A lone arginine stood out at this site, the only charged side chain among the hydrophobic and small polar residues around it. The target was a calcium-binding protein from an unclassified Nostoc, possibly just one domain of it, and the binder was a nanobody.

Target sequence: MNQPDILTDYQIGEDDLAFQKQQLGIDIFNFQKGNSGNLAGNSNVLVLLDSFPNAAAAAKAIADNNAITSDRGLFVYFNTTLGFSRVVFSQDLSDGGAISVLGNLTNQTDPANLALFSSGDFTLT

Starting nanobody: QVQLQESGGGLVQAGGSLRLSCAASGSISSFEHMGWYRQAPGKQREFVAISLGSFKRYAGSVKGRFTISRDNAKNTVYLQMNSLEPEDTAVYYCNVGDEYANYWGQGTQVTVSA

Co-folded model of the target and the binder:
């Protein structure tokens, strides 16, 4: 990935984040939201309700959760260093594969607002 | 491993100005973000300013008075601090990082006298 997008005005529940199937290698999204330690199964779009200082820390929390069996996928987390939420692609969610930051949601400065995400915020094209 | 060294702190009277510098041991053009944080005695470290690409953000308490900038050729991040107030007294820390790591400097003391 080159440089991630900067989205200064993303509105959860009203806008959507669009991704290309061929770029991600994902044919269909399956959504889950929760604290990283409470998620399970093979969902490939994870919205984490706990916060992390960088994307690798969030990815490690996902990988350390043995109940998660997902492969390639996305996660969204609040970055405590930057003070806003980020969208990250992982080559292997369950095993801590290589990650790329795809988007910076710079107006999403309240971690509590991550609870407003739903599957409708994510679109494959 | 990246090493960061802040400088430019010191004692200044209220209303004065200081410019903090943060020299990095490696090229800062390879980092995704840069920022300044501060910690007053007995308080948690708090956000002051960040730069991510062309995006910049400041804490409300310093907006309009502080300016973050950088010089890629010198591998240096700056914080220009104007109209300093006693409440700005703190150790100021430089931060740089990417999706894998955050690096922190040792800090430089800024003391603003009334």
């Amino acid at each position: 990935m080159n440089q991630p997008d900067i989205l200064t005005d993303y509105q959860i529940g009203e806008d959507d984040l669009a991704f290309q199937k061929q770029q991600l290698g994902i044919d269909i999204f399956n959504f889950q939201k929760g604290n990283s330690g409470n998620l399970a199964g093979n969902s490939n779009v994870l919205v984490l309700l706990d916060s992390f200082p960088n994307a690798a820390a969030a990815a490690k929390a996902i990988a350390d959760n043995n109940a998660i069996t997902s492969d390639r996928g996305l996660f969204v987390y609040f970055n405590t260093t930057l003070g806003f939420s980020r969208v990250v692609f992982s080559q292997d969610l369950s095993d801590g594969g290589a990650i790329s930051v795809l988007g910076n949601l710079t107006n999403q400065t309240d971690p509590a607002n991550l609870a407003l995400f739903s599957s409708g915020d994510f679109t494959l094209t | 491993q990246v090493q960061l060294q802040e400088s430019g702190g010191g004692l200044v009277q209220a209303g004065g100005s200081l410019r903090l510098s943060c020299a990095a041991s490696g090229s800062i053009s390879s980092f995704e973000h840069m920022g300044w944080y501060r910690q007053a005695p007995g308080k948690q470290r708090e956000f002051v300013a960040i730069s991510l690409g062309s995006f910049k953000r400041y804490a409300g308490s310093v907006k309009g008075r502080f300016t973050i900038s950088r010089d890629n050729a010198k591998n240096t991040v700056y914080l220009q601090m104007n109209s300093l107030e006693p409440e700005d007294t703190a150790v100021y820390y430089c931060n740089v990082g990417d999706e894998y790591a955050n690096y922190w400097g040792q800090g430089t003391q800024v003391t603003v006298s009334a």

Numbering runs sequentially along each chain, not by an antibody scheme. All structures and binding outcomes here were computed, and none was measured.

That arginine, Arg86, lay on a target strand and formed a salt bridge with the nanobody's Glu32. Nearby, the nanobody's CDR1 and CDR2 covered target Leu82, Phe84 and Ile6, while CDR3 met the helical Ala55 and Ala56. Each mutant was made from the best design so far, the incumbent, and compared with it.

With H33F/I50L/R57H, binding was predicted to be weaker than for the incumbent. Phe33 in CDR1 and Leu50 in CDR2 still touched target Leu82 and added Thr81 and Phe84, respectively. His57, however, had no stable contact where Arg57 had hydrogen-bonded to the target's Thr106 backbone. That loss may have outweighed the extra packing, though the substitutions were not separated.

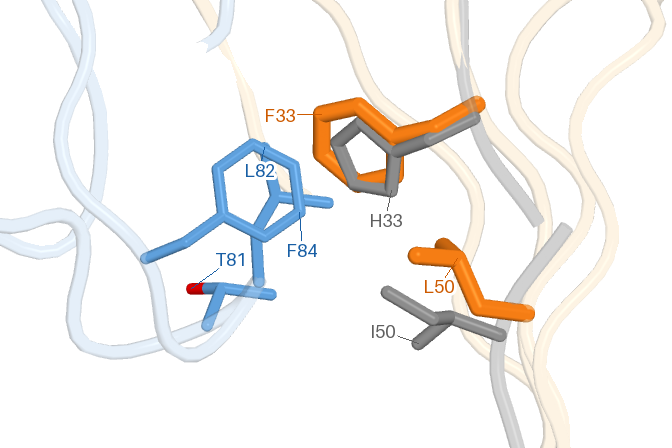
H33F and I50L near target Thr81, Leu82 and Phe84, with old side chains in gray, new ones in orange and target residues in blue. Only one of the repeated predictions is pictured each time, with dashes for its possible hydrogen bonds; only those that persist from model to model count as bonds in the text.

For I50P/D98M/E99L, the predicted effect on binding was strongly unfavorable. Ile50 had rested on target Leu82, Asp98 had grazed Asn54, and Glu99 had paired its backbone with Ala55 and Ala56. The mutant could not be placed reliably. Proline can disrupt a strand, but any of the substitutions could have been responsible.

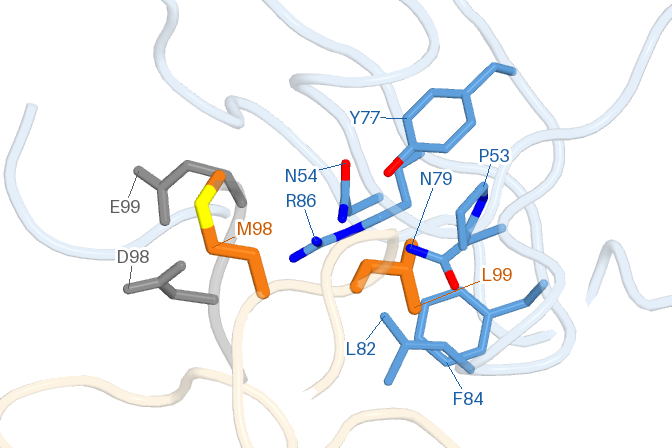
E99L and D98M laid onto the earlier design's pose, near target residues including Asn54, Leu82 and Arg86.

E99G alone likely disfavored complex formation, by a large computed margin, and left no trustworthy binding mode. The nanobody's Glu99 had bonded to target Ala55 and Ala56 through its backbone, which glycine retains, so the contacts did not explain this. Added flexibility may have unsettled this particular CDR3 sequence.

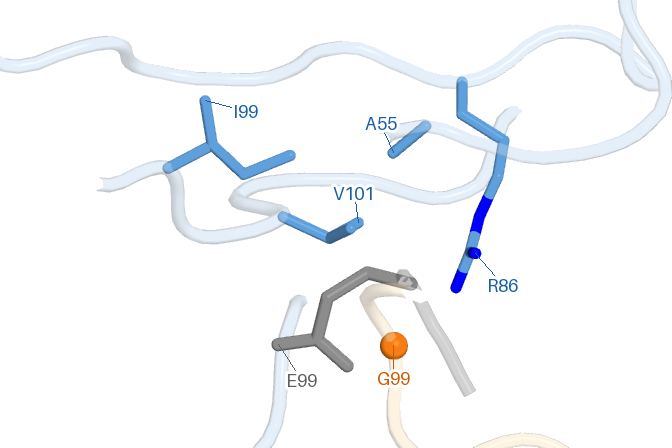
E99G with target Ala55, Arg86, Ile99 and Val101.

With I50T, modelled binding came out weaker. Isoleucine had packed against target Leu82, whereas the smaller, more polar threonine hardly reached it. The nanobody's Arg57 also moved its hydrogen bond from the target's Thr106 backbone to that of Leu82. The exposed leucine seemed to need a larger nonpolar partner.

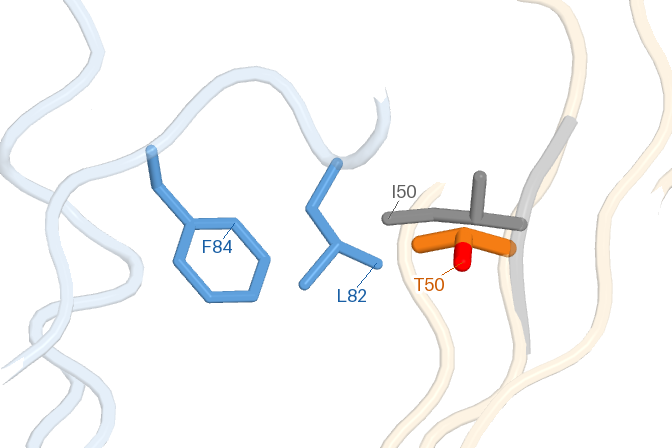
I50T beside target Leu82 and Phe84.

The predicted effect of F55N in CDR2 was unfavorable. Phenylalanine had spanned target Ile6 and Thr106, but asparagine kept only Ile6. Arg57 left Thr106 for target Leu82 and Phe84, and the nanobody's Asn102 lost its bond to the Pro53 backbone and its packing on Thr81. The ring probably helped seat more than its own loop.

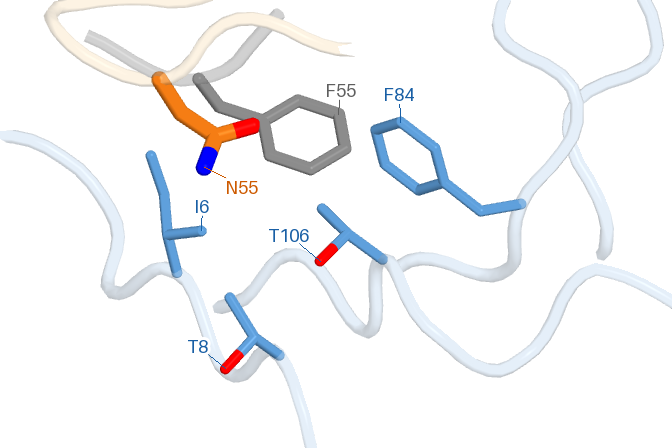
F55N with target Ile6, Thr8, Phe84 and Thr106.

N102K in CDR3 was predicted to hinder complex formation severely. Asparagine had fitted against target Thr81, hydrogen-bonding to it and to the Pro53 backbone. With lysine, no dependable pose emerged. A long, positive side chain plausibly suited this close polar niche poorly.

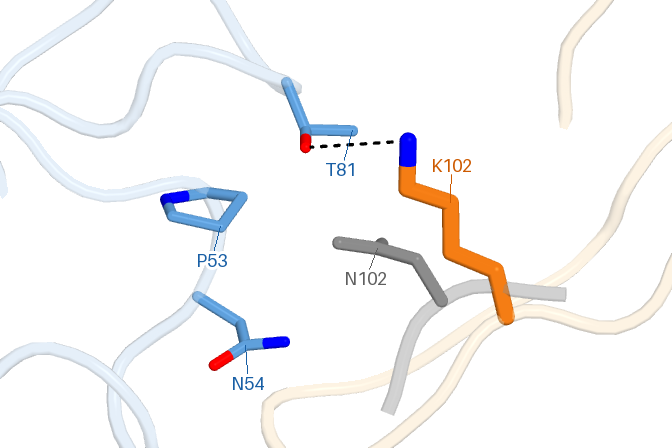
N102K with target Pro53, Asn54 and Thr81.

With R57G, predicted binding fell below the incumbent's. The hydrogen bond to the target's Thr106 backbone disappeared, and glycine made no lasting contact in its place. Arginine's reach and hydrogen-bond donors apparently mattered, although glycine could also have loosened CDR2.

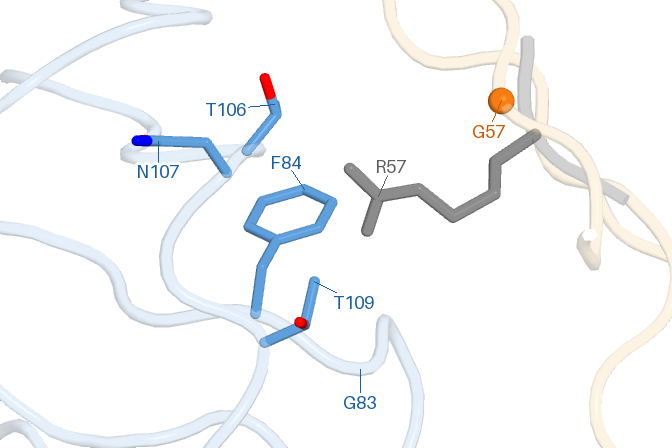
R57G near target Phe84, Thr106, Asn107 and Thr109.

For Y100L, the computed effect was unfavorable. This CDR3 tyrosine had lain against target Ala56 and Ile99 and hydrogen-bonded to the latter's backbone. Leucine only brushed those residues and Asn54, suggesting that hydrophobicity could not replace the ring's shape and its hydroxyl.

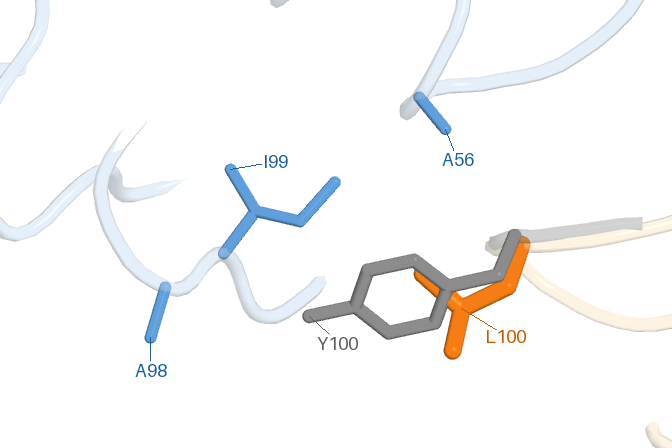
Y100L with target Ala56, Ala98 and Ile99.

H33Y/E99G/N102E likely worked strongly against the complex, for which the model found no convincing arrangement. The substitutions altered His33 over target Leu82, Glu99 beside Ala55 and Ala56, and Asn102 at Pro53 and Thr81. Since E99G alone had done as badly, little could be learned about the others.

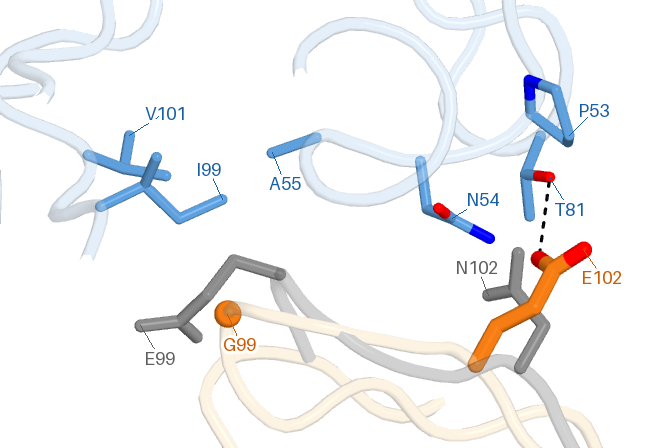
N102E and E99G near target Pro53, Asn54, Ala55, Thr81, Ile99 and Val101.

With I50R/L52Q/F55W, binding was predicted to be far weaker, and the pose was uncertain. The original CDR2 side chains had formed a nonpolar surface, with Ile50 on target Leu82, Leu52 on Phe84 and Asn104, and Phe55 on Ile6 and Thr106. Adding charge, polarity and bulk together probably spoiled that match.

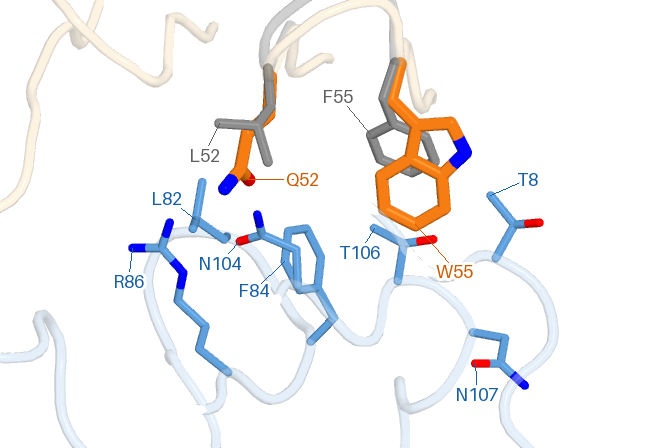
L52Q and F55W laid onto the earlier design's pose, near target residues including Phe84, Asn104 and Thr106.

F55Q/N95M/Y100F had an unfavorable predicted effect. Met95 packed against target Thr81, which asparagine had only skimmed. Phe100 stayed on target Ala56 and Ile99 and gained a backbone hydrogen bond to Asn54, but lost the bond to Ile99. Gln55 kept Ile6 and gave up Thr106, while Arg57 left Thr106 for Phe84. The resemblance to F55N suggested that part of the cost lay at position 55.

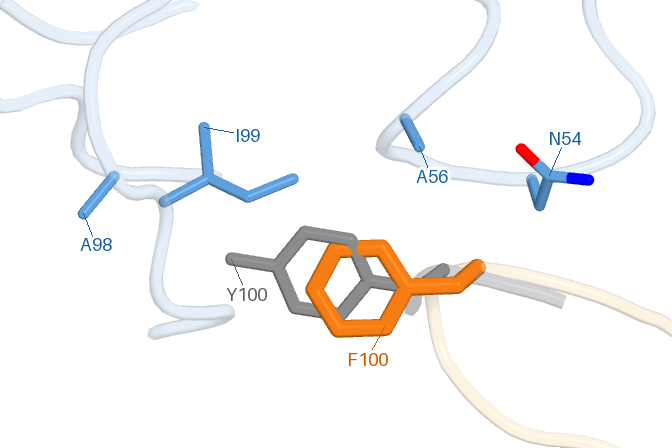
Y100F with target Asn54, Ala56, Ala98 and Ile99.

R57S/Y100I/N102K was expected to disfavor complex formation heavily and gave no credible pose. It replaced the side chains that had hydrogen-bonded to the target backbone at Thr106, Ile99 and Pro53, respectively. N102K had been just as damaging by itself, so the other contributions remained unknown.

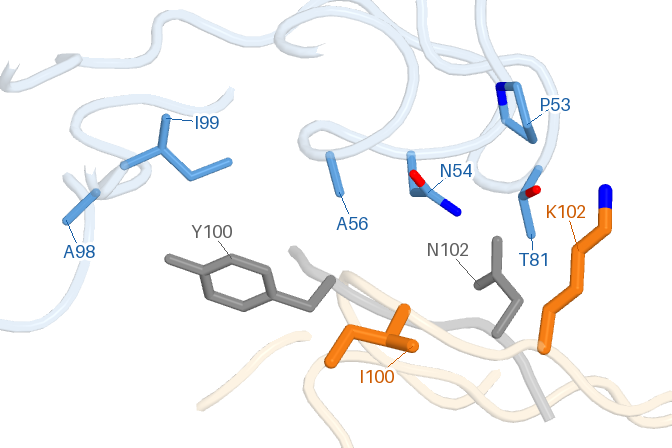
N102K and Y100I near target Pro53, Asn54, Ala56, Thr81, Ala98 and Ile99.

With E32D, predicted binding was stronger, and this mutant became the incumbent. Aspartate kept the salt bridge to target Arg86 with a side chain one carbon shorter. In CDR3, Tyr100 gained a backbone hydrogen bond to target Asn54, while Asn102 lost its Pro53 bond and its packing on Thr81. The shorter, less flexible bridge may have seated the nanobody better, though the contacts alone did not show why.

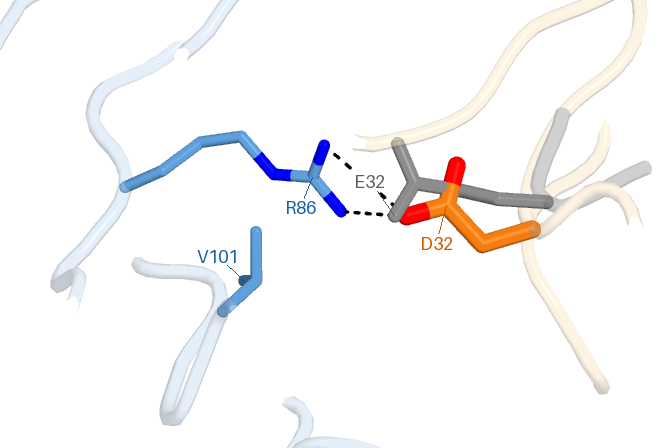
E32D with target Arg86 and Val101.

For Y100F, now alone on the E32D background, the modelled effect was unfavorable. The ring still lay on target Ile99, but the hydrogen bonds to its backbone and to Asn54 were gone, as was the packing of the nanobody's Glu99 on Ile99. Phe55 picked up target Thr8 and Asn102 recovered its earlier contacts, without making up the difference. The hydroxyl evidently helped position this loop.

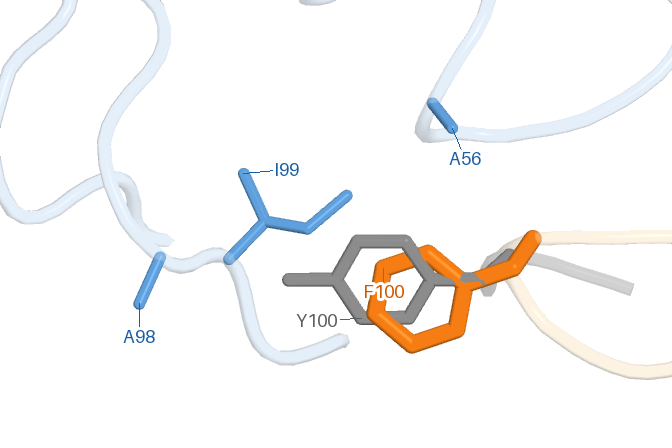
Y100F with target Ala56, Ala98 and Ile99.

E99G/A101T/N102D likely favored complex formation in the model, and it was carried forward with E32D as the new incumbent. Gly99 made only glancing contacts, and the backbone pairing with target Ala55 and Ala56 passed to Tyr100, which gave up its bonds to Asn54 and Ile99. Asp102 hydrogen-bonded to target Asn54, whereas asparagine had bonded to Thr81. Thr101 touched the target only lightly, much like alanine.

CDR3 thus appeared to have shifted register by one residue. No single substitution could take the credit, but a glycine that had been costly alone was accommodated with different neighbors and Asp32 in place.

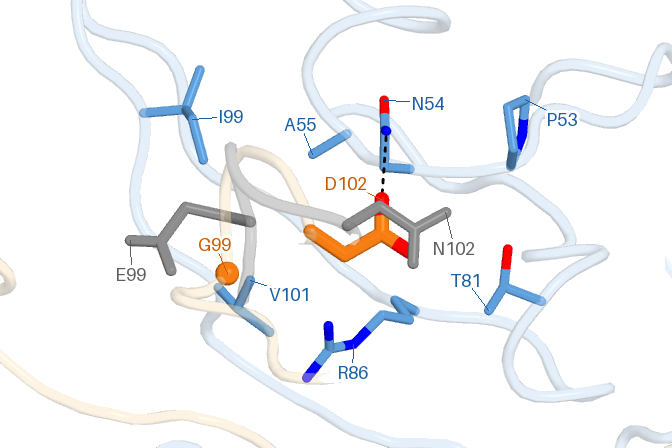
E99G and N102D near target Pro53, Asn54, Ala55, Thr81, Arg86, Ile99 and Val101.

With F55V, computed binding was much weaker than for the new incumbent. Phenylalanine had covered target Ile6, Thr8 and Thr106, while valine reached only Ile6, and Arg57 again lost its Thr106 hydrogen bond. Since valine is nonpolar too, the ring's size and shape seemed to be what counted.

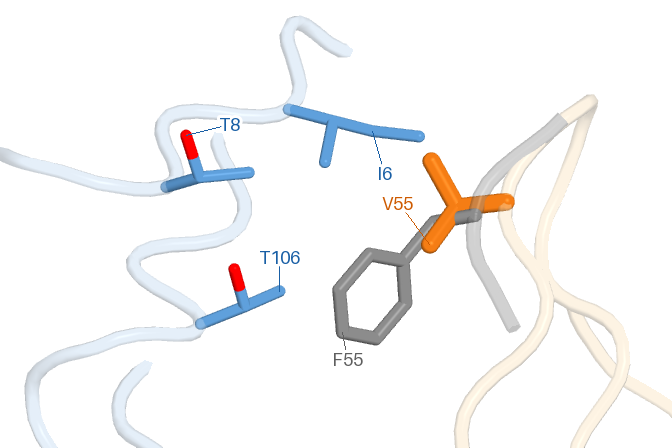
F55V with target Ile6, Thr8 and Thr106.

The predicted effect of I50R/F55W/R57H was strongly unfavorable. Arg50 kept the packing on target Leu82 and added a hydrogen bond to its backbone, and Trp55 held Ile6 and Thr106 while trading Thr8 for Phe84. But His57 lost hold of Thr106, and Asp102 lost its bond to target Asn54. Those losses, or a charge beside the leucine, may have outweighed the new contacts.

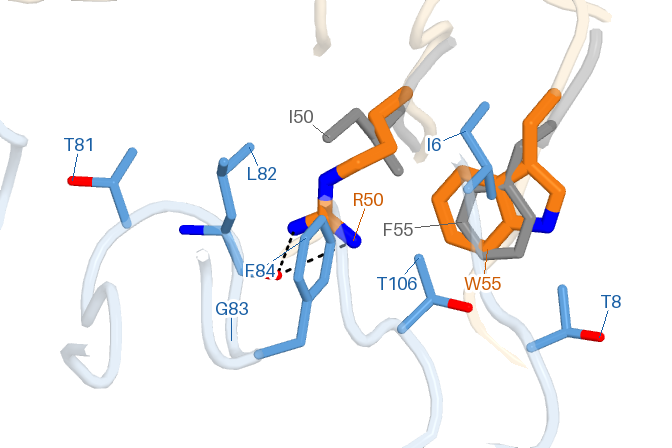
F55W and I50R near target residues including Ile6, Thr8, Leu82, Phe84 and Thr106.

The best design overall was therefore E32D/E99G/A101T/N102D. It was predicted to bind far better than the starting nanobody, with a confidently modelled interface.

Final nanobody: QVQLQESGGGLVQAGGSLRLSCAASGSISSFDHMGWYRQAPGKQREFVAISLGSFKRYAGSVKGRFTISRDNAKNTVYLQMNSLEPEDTAVYYCNVGDGYTDYWGQGTQVTVSA

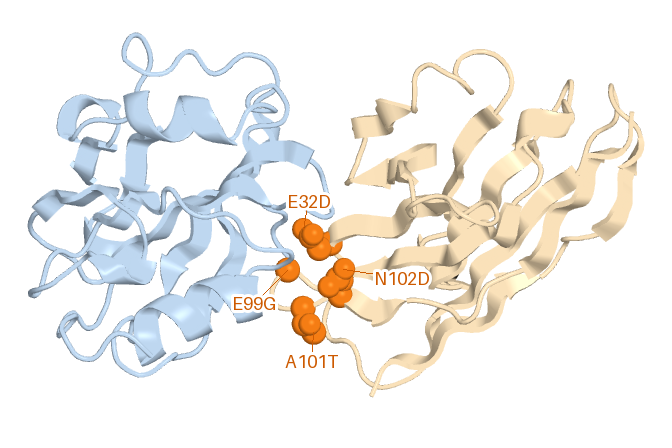
The whole final complex, with the target in pale blue, the nanobody in pale orange and the side chains that differ from the start as orange spheres.

Taken together, the predictions favored an acid at nanobody position 32 facing target Arg86, with aspartate preferred to glutamate. They favored nonpolar cover from CDR2, with Ile50 on target Leu82, Leu52 on Ile6, Phe84 and Asn104, and Phe55 across Ile6, Thr8 and Thr106. Arg57 supplied a long hydrogen-bond donor for the target's Thr106 backbone. His33 also rested on target Leu82, and the framework's Tyr37 and Trp104 on Thr81, though none of these was tested alone.

In CDR3, the predictions favored a backbone paired with target Ala55 and Ala56, a tyrosine at 100 against Ala56 and Ile99, and a short polar residue at 102. Gly99, Thr101 and Asp102 were supported only as a set. The changes to avoid were a smaller or polar residue at 50 or 55, loss of Arg57, leucine or phenylalanine at 100, lysine at 102, and glycine at 99 in the otherwise unchanged starting design.